Mutations in a minibinder directed at a CheY-like receiver domain

The target, a bacterial CheY-like response regulator receiver domain protein, has the sequence: MSAAPKILVVDDDATHLLLTRELLEAEGYEVQVHQSAFGATERIIQHAPDLVLMDVNMPALSGEGLVGVLRRREWTRDVRVLLHSSNDEHALRASAERLGIDGYVPKGDPALLRRRVAEALRGRPPGGPAARRDAGRGR

The starting design, a helical minibinder of 77 residues, has the sequence: NVRMRRSLLALKEYAASVIRRGGTEIEIDELIDFAEVLMEQVEKKLKKGPSEDLKEIIRELEELLEKLKRVREKLRQ

The two are predicted to dock like this:
């Protein structure tokens, strides 16, 4: 049996952090929360989460800005990221594509949160379909 | 722009706190990265139209970056 996937939730709103942690823990994930864009880099380095779920609308620096920070350093540039926001889904999709991250989740839809987190955590599993040839980047 | 001014203020306050308590190189590197990301966002907005407030934000970010880079250099020594 493998260890539970680790998720870091970054959001400046304490109520959102607690709600999101409860939802994800119920799914069997190991969840840590962080109530600021500041210091997120160190938390990622120390705890090595499999996924970061980050709020877009943080006061000091948006989640999109924090993605920019994470991508600048070797030790954080490859961490998987989902944006988590009250913004319109079309805008969130455009932001995720522009940033080249693993996706987005609109706030206020627990079923969708569960699905998108599970999708983001799926890599190519061991023993999956035959390995792709070296030439391609697609799946 | 009120949002970018608020971001600069928060960044300055956090930077001052980190420096005062003798922060780590990781913390200083993060601050430098935040300042550079914010500067990129301000520069992008300036391309859409001139703004003296945004130009002042850039100058304040440049000063902050110089200070942070000096702190980082001392930590590496």
């Amino acid at each position: 049996m493998s260890a539970a996937p680790k998720i870091l939730v970054v959001d400046d709103d304490a109520t959102h952090l607690l709600l999101t942690r409860e939802l994800l823990e119920a799914e069997g994930y190991e969840v840590q929360v962080h109530q600021s864009a500041f210091g997120a880099t160190e938390r990622i380095i120390q705890h090595a989460p499999d996924l970061v779920l980050m709020d877009v609308n943080m006061p000091a620096l948006s989640g999109e800005g924090l993605v920019g920070v994470l991508r600048r350093r070797e030790w954080t540039r490859d961490v998987r990221v989902l944006l988590h926001s009250s913004n319109d889904e079309h805008a969130l999709r455009a932001s995720a594509e522009r940033l080249g991250i693993d996706g987005y989740v609109p706030k206020g839809d627990p079923a969708l949160l569960r699905r998108r987190v599970a999708e983001a955590l799926r890599g190519r599993p061991p023993g999956g379909p035959a390995a792709r040839r070296d030439a391609g980047r697609g799946r | 722009n009120v949002r970018m001014r608020r971001s600069l203020l928060a960044l300055k306050e956090y930077a001052a706190s980190v420096i005062r308590r003798g922060g780590t190189e990781i913390e200083i590197d993060e601050l430098i990265d935040f300042a550079e990301v914010l500067m990129e966002q301000v520069e992008k907005k300036l391309k859409k139209g001139p703004s003296e407030d945004l130009k002042e934000i850039i100058r304040e970010l440049e000063e902050l970056l110089e200070k942070l880079k000096r702190v980082r250099e001392k930590l590496r020594q």

The site on the target comprises loop residues, including Ala37 to Gly39 and Met58 to Ser62, and neighbouring helical stretches. Phe38, Leu61, Leu66 and Val69 offer nonpolar surface, while Arg72 and Arg73 offer positive charge. The starting design lays its second helix across this site, with Phe34 among the nonpolar residues and acidic side chains toward the arginines, and its first helix meets the target's Phe38 and Ala60. All structures and binding outcomes described here come from computation, not measurement. Each candidate is made from, and compared with, the best design so far, called the parent sequence.

What happens to predicted binding with Q41K is that it goes down. The binder's Gln41, on the second helix, only grazes the target's Ser62 and Gly65, and lysine finds no lasting partner. Nearby, the binder's Val37 loses contact with Gly65. Added positive charge may be unwelcome on this arginine-bearing face, but the contacts do not settle the cause.

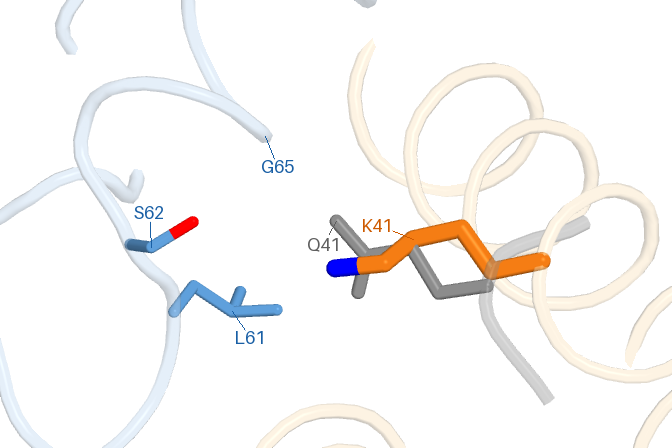
Q41K beside the target's Leu61, Ser62 and Gly65, with the old side chain in gray, the new one in orange and target residues in blue. The close-ups each come from a single predicted structure, whose polar contacts are dashed; a bond that most other predictions lack is treated as absent in the text.

Engineered into the parent sequence, the Y14L mutation tightens predicted binding to the target. Both tyrosine and leucine rest against the target's Phe38 from the first helix. With leucine, the binder's Val18 also reaches Phe38 and its Ala10 meets the target's Pro59, although Ser7 gives up a backbone hydrogen bond. The smaller, wholly nonpolar side chain probably lets the helix settle differently around the ring. Y14L is carried forward.

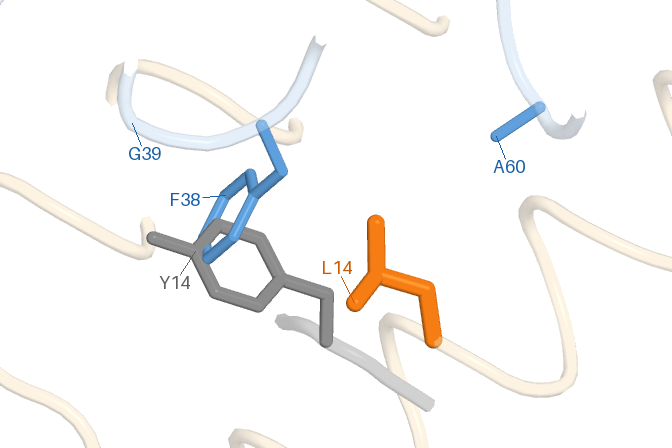
Y14L with the target's Phe38, Gly39 and Ala60.

Introducing E27P and E40M into the binder sharply lowers its predicted affinity for the target. Proline still touches the target's Phe38, as Glu27 did, but it can distort a helix. Methionine cannot keep Glu40's salt bridge to the target's Arg72. This candidate alone cannot apportion the loss between them.

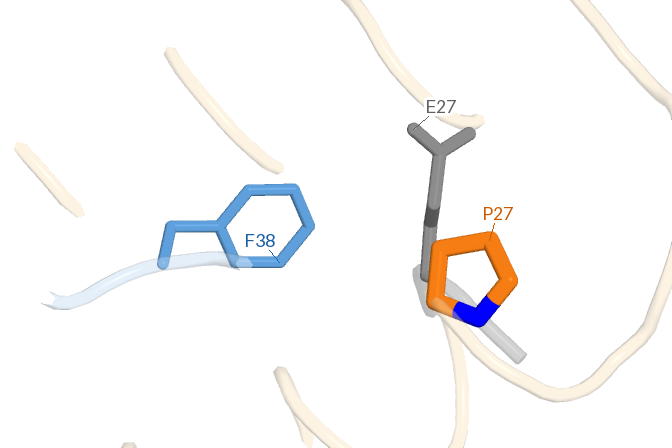
E27P next to the target's Phe38.

With E30K and E36Y, modelled binding falls steeply, and no reliable bound arrangement emerges. In the parent sequence, Glu30 lies against the target's Phe38 and hydrogen-bonds to the backbone of Gly39, while Glu36 pairs with the target's Arg72. Reversing one charge and removing the other plausibly spoils both interactions, though their separate effects are unknown.

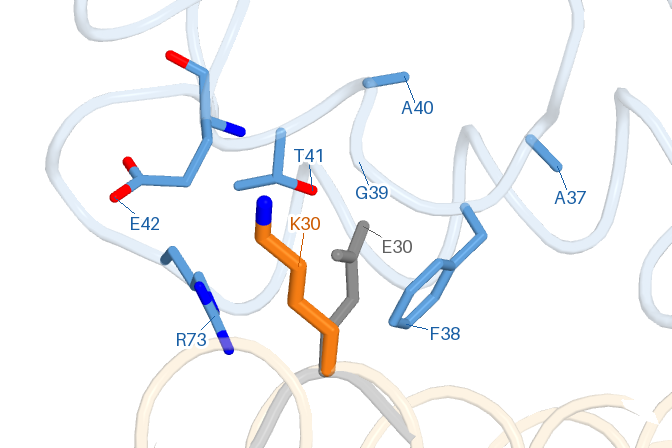
E30K, laid onto the parent's pose, with the target's Ala37 to Glu42 and Arg73.

Made alone, the E27V mutation greatly loosens predicted binding. Valine keeps the contact with the target's Phe38, and the only loss is between the binder's Leu11 and the target's Ala60, so the contacts explain little. Valine and proline both suit helices less well than glutamate, and both remove a negative charge; either property might matter.

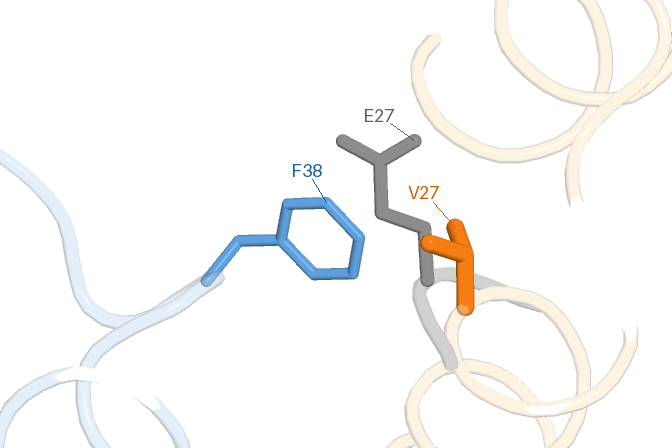
E27V next to the target's Phe38.

Introducing E40Q leaves the predicted affinity about the same. The salt bridge from the binder's Glu40 to the target's Arg72 gives way to a glancing contact, which suggests that this ion pair is dispensable. The parent sequence is retained.

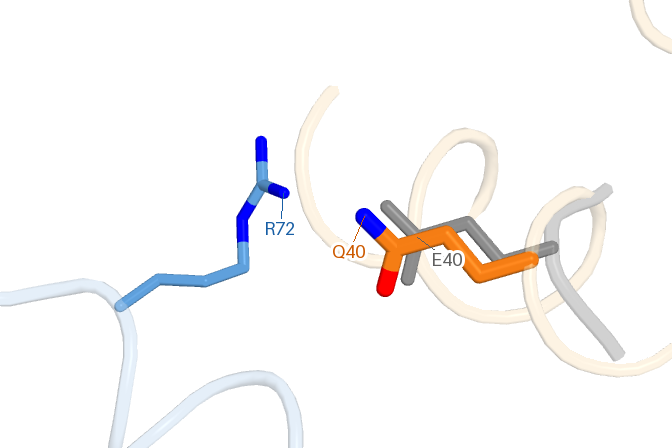
E40Q with the target's Arg72.

What happens to computed binding with R20G is that it stays essentially put. Neither arginine nor glycine at this first-helix position holds a contact with the target, consistent with the lack of effect. The mutation is not kept.

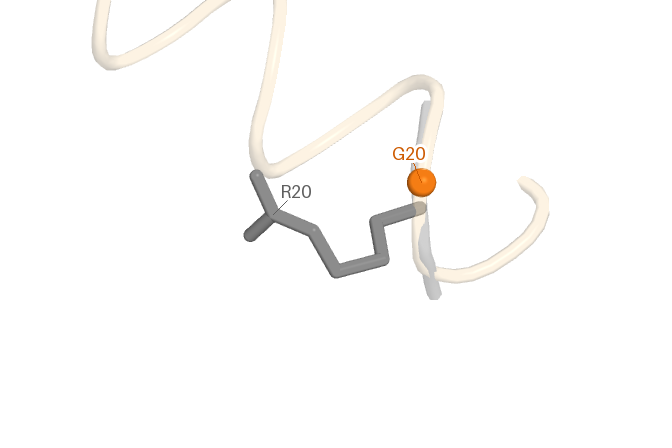
R20G, with no target residue near enough to be drawn.

Engineered together, I26Y, L31K and L38M loosen predicted binding severely and leave no credible model of the complex. In the parent sequence, Ile26 touches the target's Glu42, Leu31 lies on Phe38, and Leu38 brushes Ala60. Putting a charged lysine against the aromatic ring is a plausible cause, but it is not tested separately.

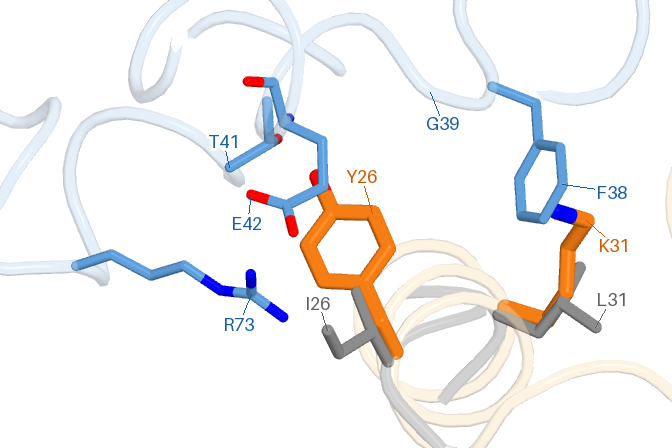
I26Y and L31K, laid onto the parent's pose, with the target's Phe38, Gly39, Thr41, Glu42 and Arg73.

Introducing D33E roughly preserves the predicted affinity. Like the binder's Asp33, the longer glutamate contacts the target's Val69 and forms a salt bridge with Arg73. Either acid appears to serve, and aspartate stays.

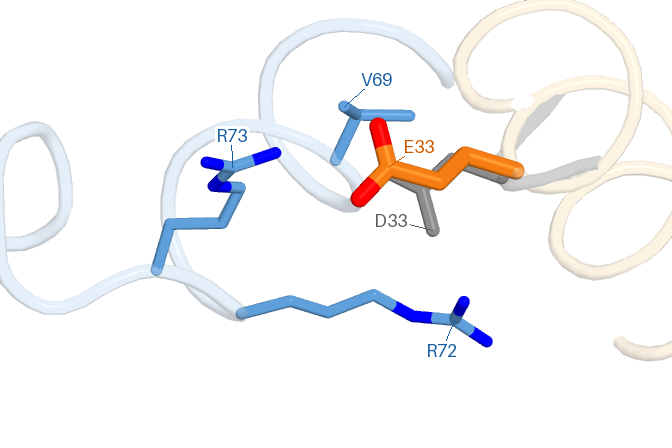
D33E with the target's Val69, Arg72 and Arg73.

With F34W and E40Q, predicted binding goes up. The binder's Phe34 touches the target's Ala37, Phe38, Leu61 and Val69; tryptophan gives up Phe38 but extends to Gly65 and Leu66. Gln40 again sheds the salt bridge to the target's Arg72. Since E40Q alone made little difference, the gain most likely comes from the larger ring filling this nonpolar hollow more completely. Both mutations enter the parent sequence.

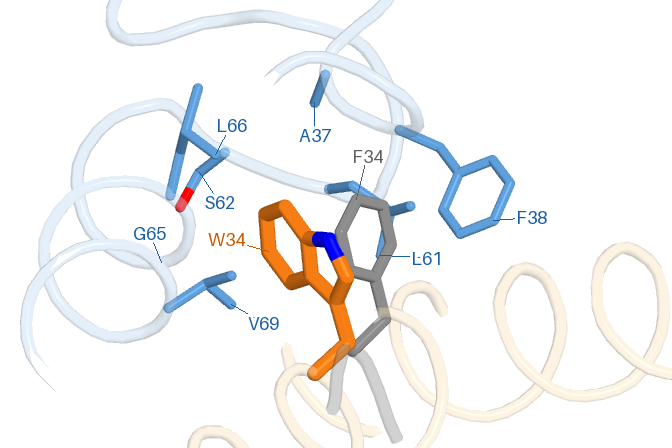
F34W among the target's Ala37, Phe38, Leu61, Gly65, Leu66 and Val69.

Placed in this parent sequence, the W34L mutation drastically loosens modelled binding. Tryptophan spans the target's Ala37, Leu61, Gly65, Leu66 and Val69, whereas the leucine variant cannot be positioned with confidence. Nonpolar character is evidently insufficient, and the hollow seems to need a broad ring.

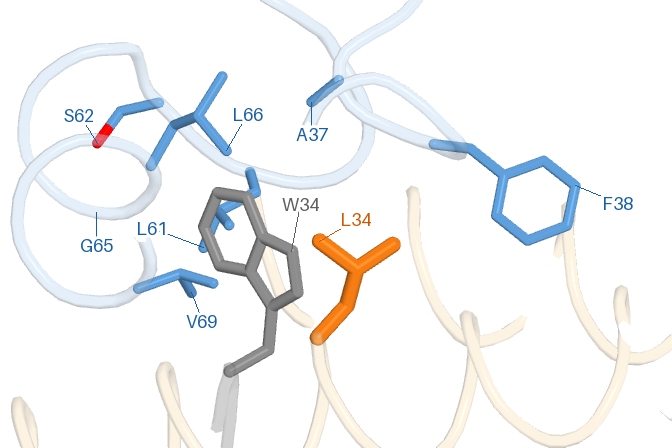
W34L among the target's Ala37, Phe38, Leu61, Gly65, Leu66 and Val69.

Introducing V18Y, I26H and D29I raises the binder's predicted affinity. His26 lies against the target's Ile45 and Trp75, where isoleucine touched Glu42. Ile29 gives up aspartate's salt bridge to Arg73 but still rests on that side chain and also reaches Trp75. Tyr18 loses valine's contact with the target's Phe38, which the binder's Trp34 now touches. Covering the nonpolar patch around Trp75 may explain the gain, although no mutation is isolated. All three are carried forward.

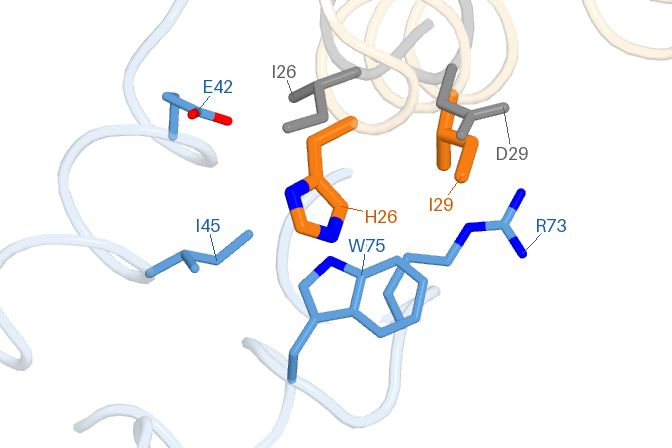
I26H and D29I with the target's Glu42, Ile45, Arg73 and Trp75.

What happens to predicted binding with H26D and D33Q is that it drops a long way. Asp26 abandons the target's Ile45 and Trp75 for salt bridges with Arg73 and Arg139. Gln33 still touches the target's Val69, Arg72 and Arg73, but lacks Asp33's ion pairs with those arginines. The new salt bridges apparently do not repay the lost packing, the lost charge at position 33, or both.

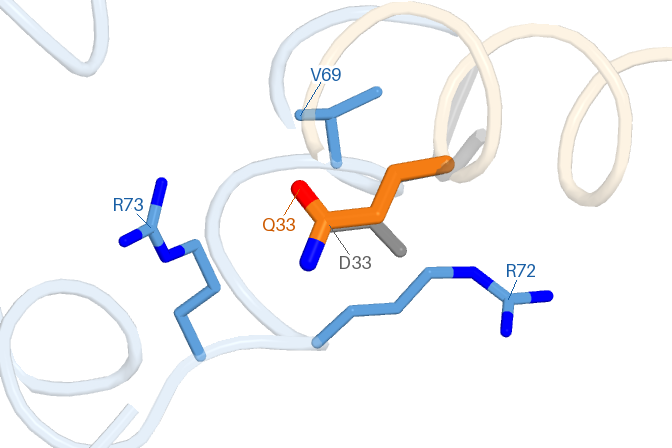
D33Q with the target's Val69, Arg72 and Arg73.

Engineered into the parent sequence, S7I, W34M and Q41P greatly loosen predicted binding, and the binder finds no dependable placement. Isoleucine lacks the hydroxyl of Ser7, which hydrogen-bonds to the backbone of the target's Ala60. Methionine removes the ring from the hollow, and proline may disrupt the second helix near the target's Gly65. The W34L result makes position 34 a suspect, but any of them could contribute.

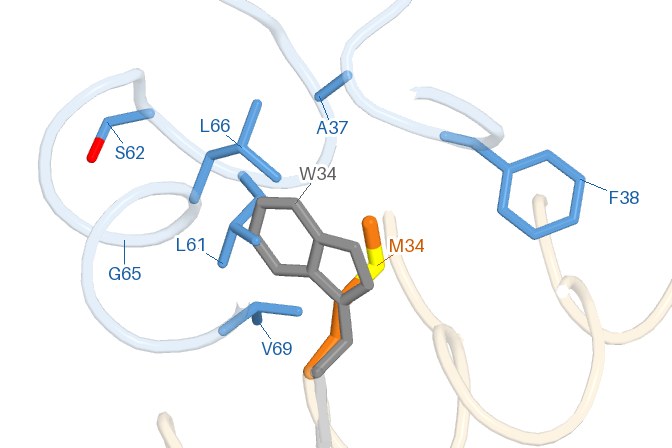
W34M among the target's Ala37, Phe38, Leu61, Gly65, Leu66 and Val69.

Introducing L11I and H26F keeps the predicted affinity near that of the parent sequence. Ile11 touches the target's Leu61 as leucine did, and Phe26 retains Ile45 while losing Trp75. Both positions seem to tolerate these similarly shaped replacements, and neither is adopted.

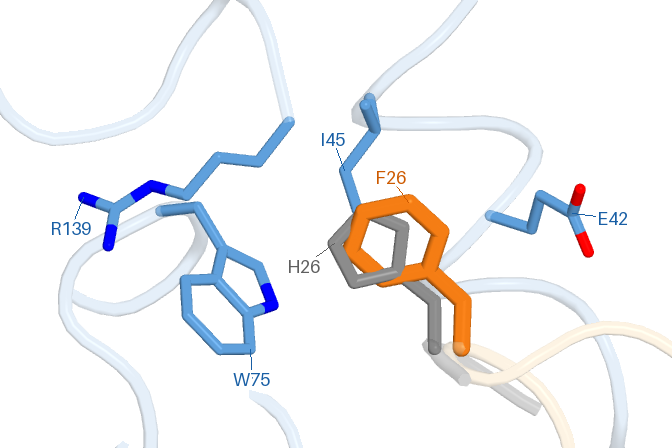
H26F with the target's Glu42, Ile45, Trp75 and Arg139.

With R6M, L14R and W34F, computed binding goes down steeply. Met6 loses arginine's faint contact with the target's Pro59 and Ala60. Arg14 stays on Phe38 but brings a charge to it, and Phe34 no longer reaches Gly65. The binder's Glu27 and Glu30 also lose their packing against Phe38. The smaller ring and the added charge are both plausible causes.

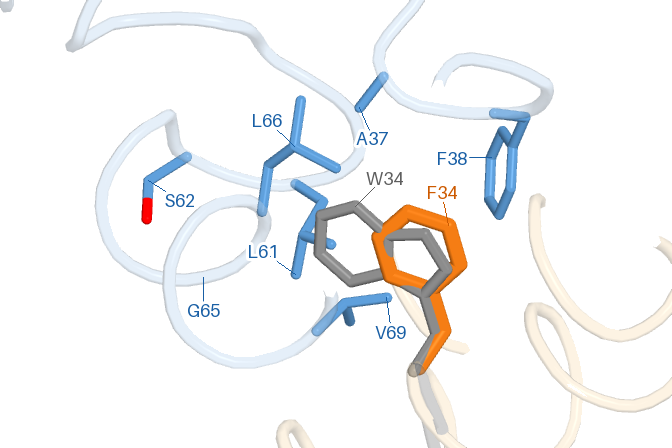
W34F among the target's Ala37, Phe38, Leu61, Gly65, Leu66 and Val69.

Made together, the H26I, W34Y and Q41M mutations loosen predicted binding by a wide margin. Ile26 keeps the target's Ile45 but trades Trp75 for Glu42. Tyr34 hydrogen-bonds to the backbone of Ala37 yet loses Gly65, and Met41 only skims Glu64 and Gly65. The binder's Glu27 also approaches the like-charged Glu42. The added hydrogen bonding seems not to offset these changes, whose individual costs remain unresolved.

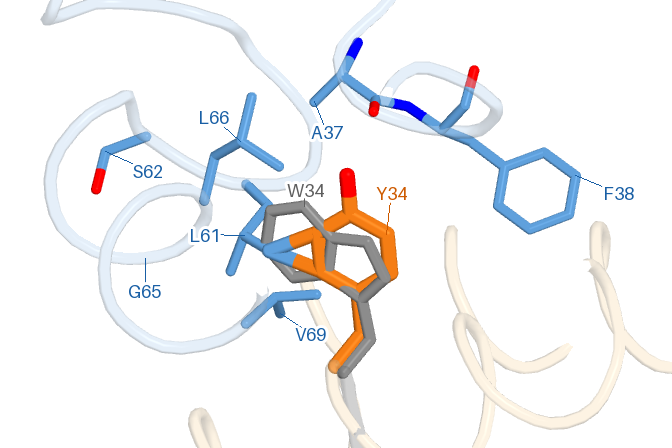
W34Y among the target's Ala37, Phe38, Leu61, Gly65, Leu66 and Val69.

Introducing L14Q lowers the predicted affinity. Glutamine still meets the target's Phe38, but the binder's Glu27 loses that ring and its Leu11 shifts onto it from the target's Leu61. Together with the tyrosine and arginine variants, this suggests that position 14 prefers a compact side chain without polar groups.

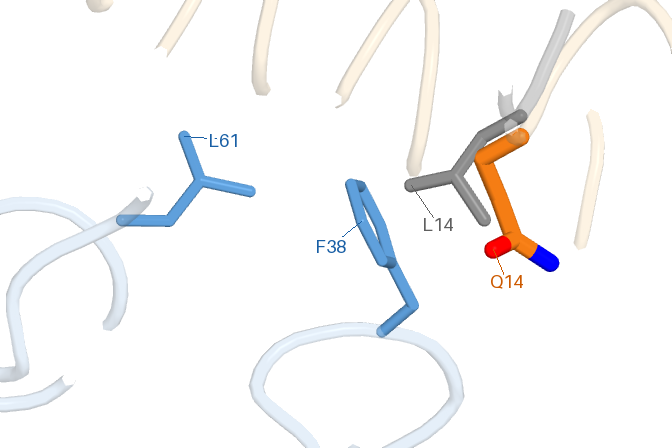
L14Q with the target's Phe38 and Leu61.

The best design overall carries Y14L, V18Y, I26H, D29I, F34W and E40Q. It is predicted to bind far better than the starting design, and its interface is modelled with confidence. Its sequence is: NVRMRRSLLALKELAASYIRRGGTEHEIIELIDWAEVLMQQVEKKLKKGPSEDLKEIIRELEELLEKLKRVREKLRQ

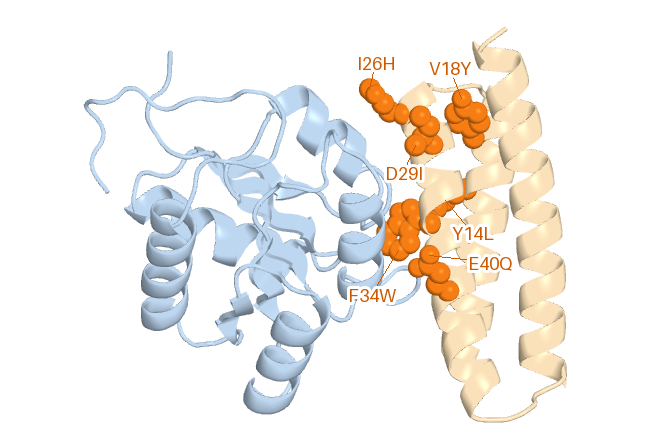
The whole final complex, with the target in pale blue, the binder in pale orange and side chains that differ from the start as orange spheres.

For this target, the predictions favor a tryptophan at binder position 34, filling the hollow bounded by the target's Ala37, Phe38, Leu61, Gly65, Leu66 and Val69, with the binder's Val37 alongside. Around the target's Phe38 they favor leucine at 14 and glutamate at 27, and the best design retains Leu31 and the hydrogen-bonding Glu30, each altered only in combination. Toward the target's Ile45, Arg73 and Trp75, they favor a ring at 26 together with isoleucine at 29. An acid of either length suits position 33, facing the target's arginines, whereas the charge at 40 appears optional. The predictions argue against smaller side chains at 34, polar ones at 14, valine at 27 and lysine at 41, and, less directly, against prolines in the second helix or new positive charges beside the target's Phe38.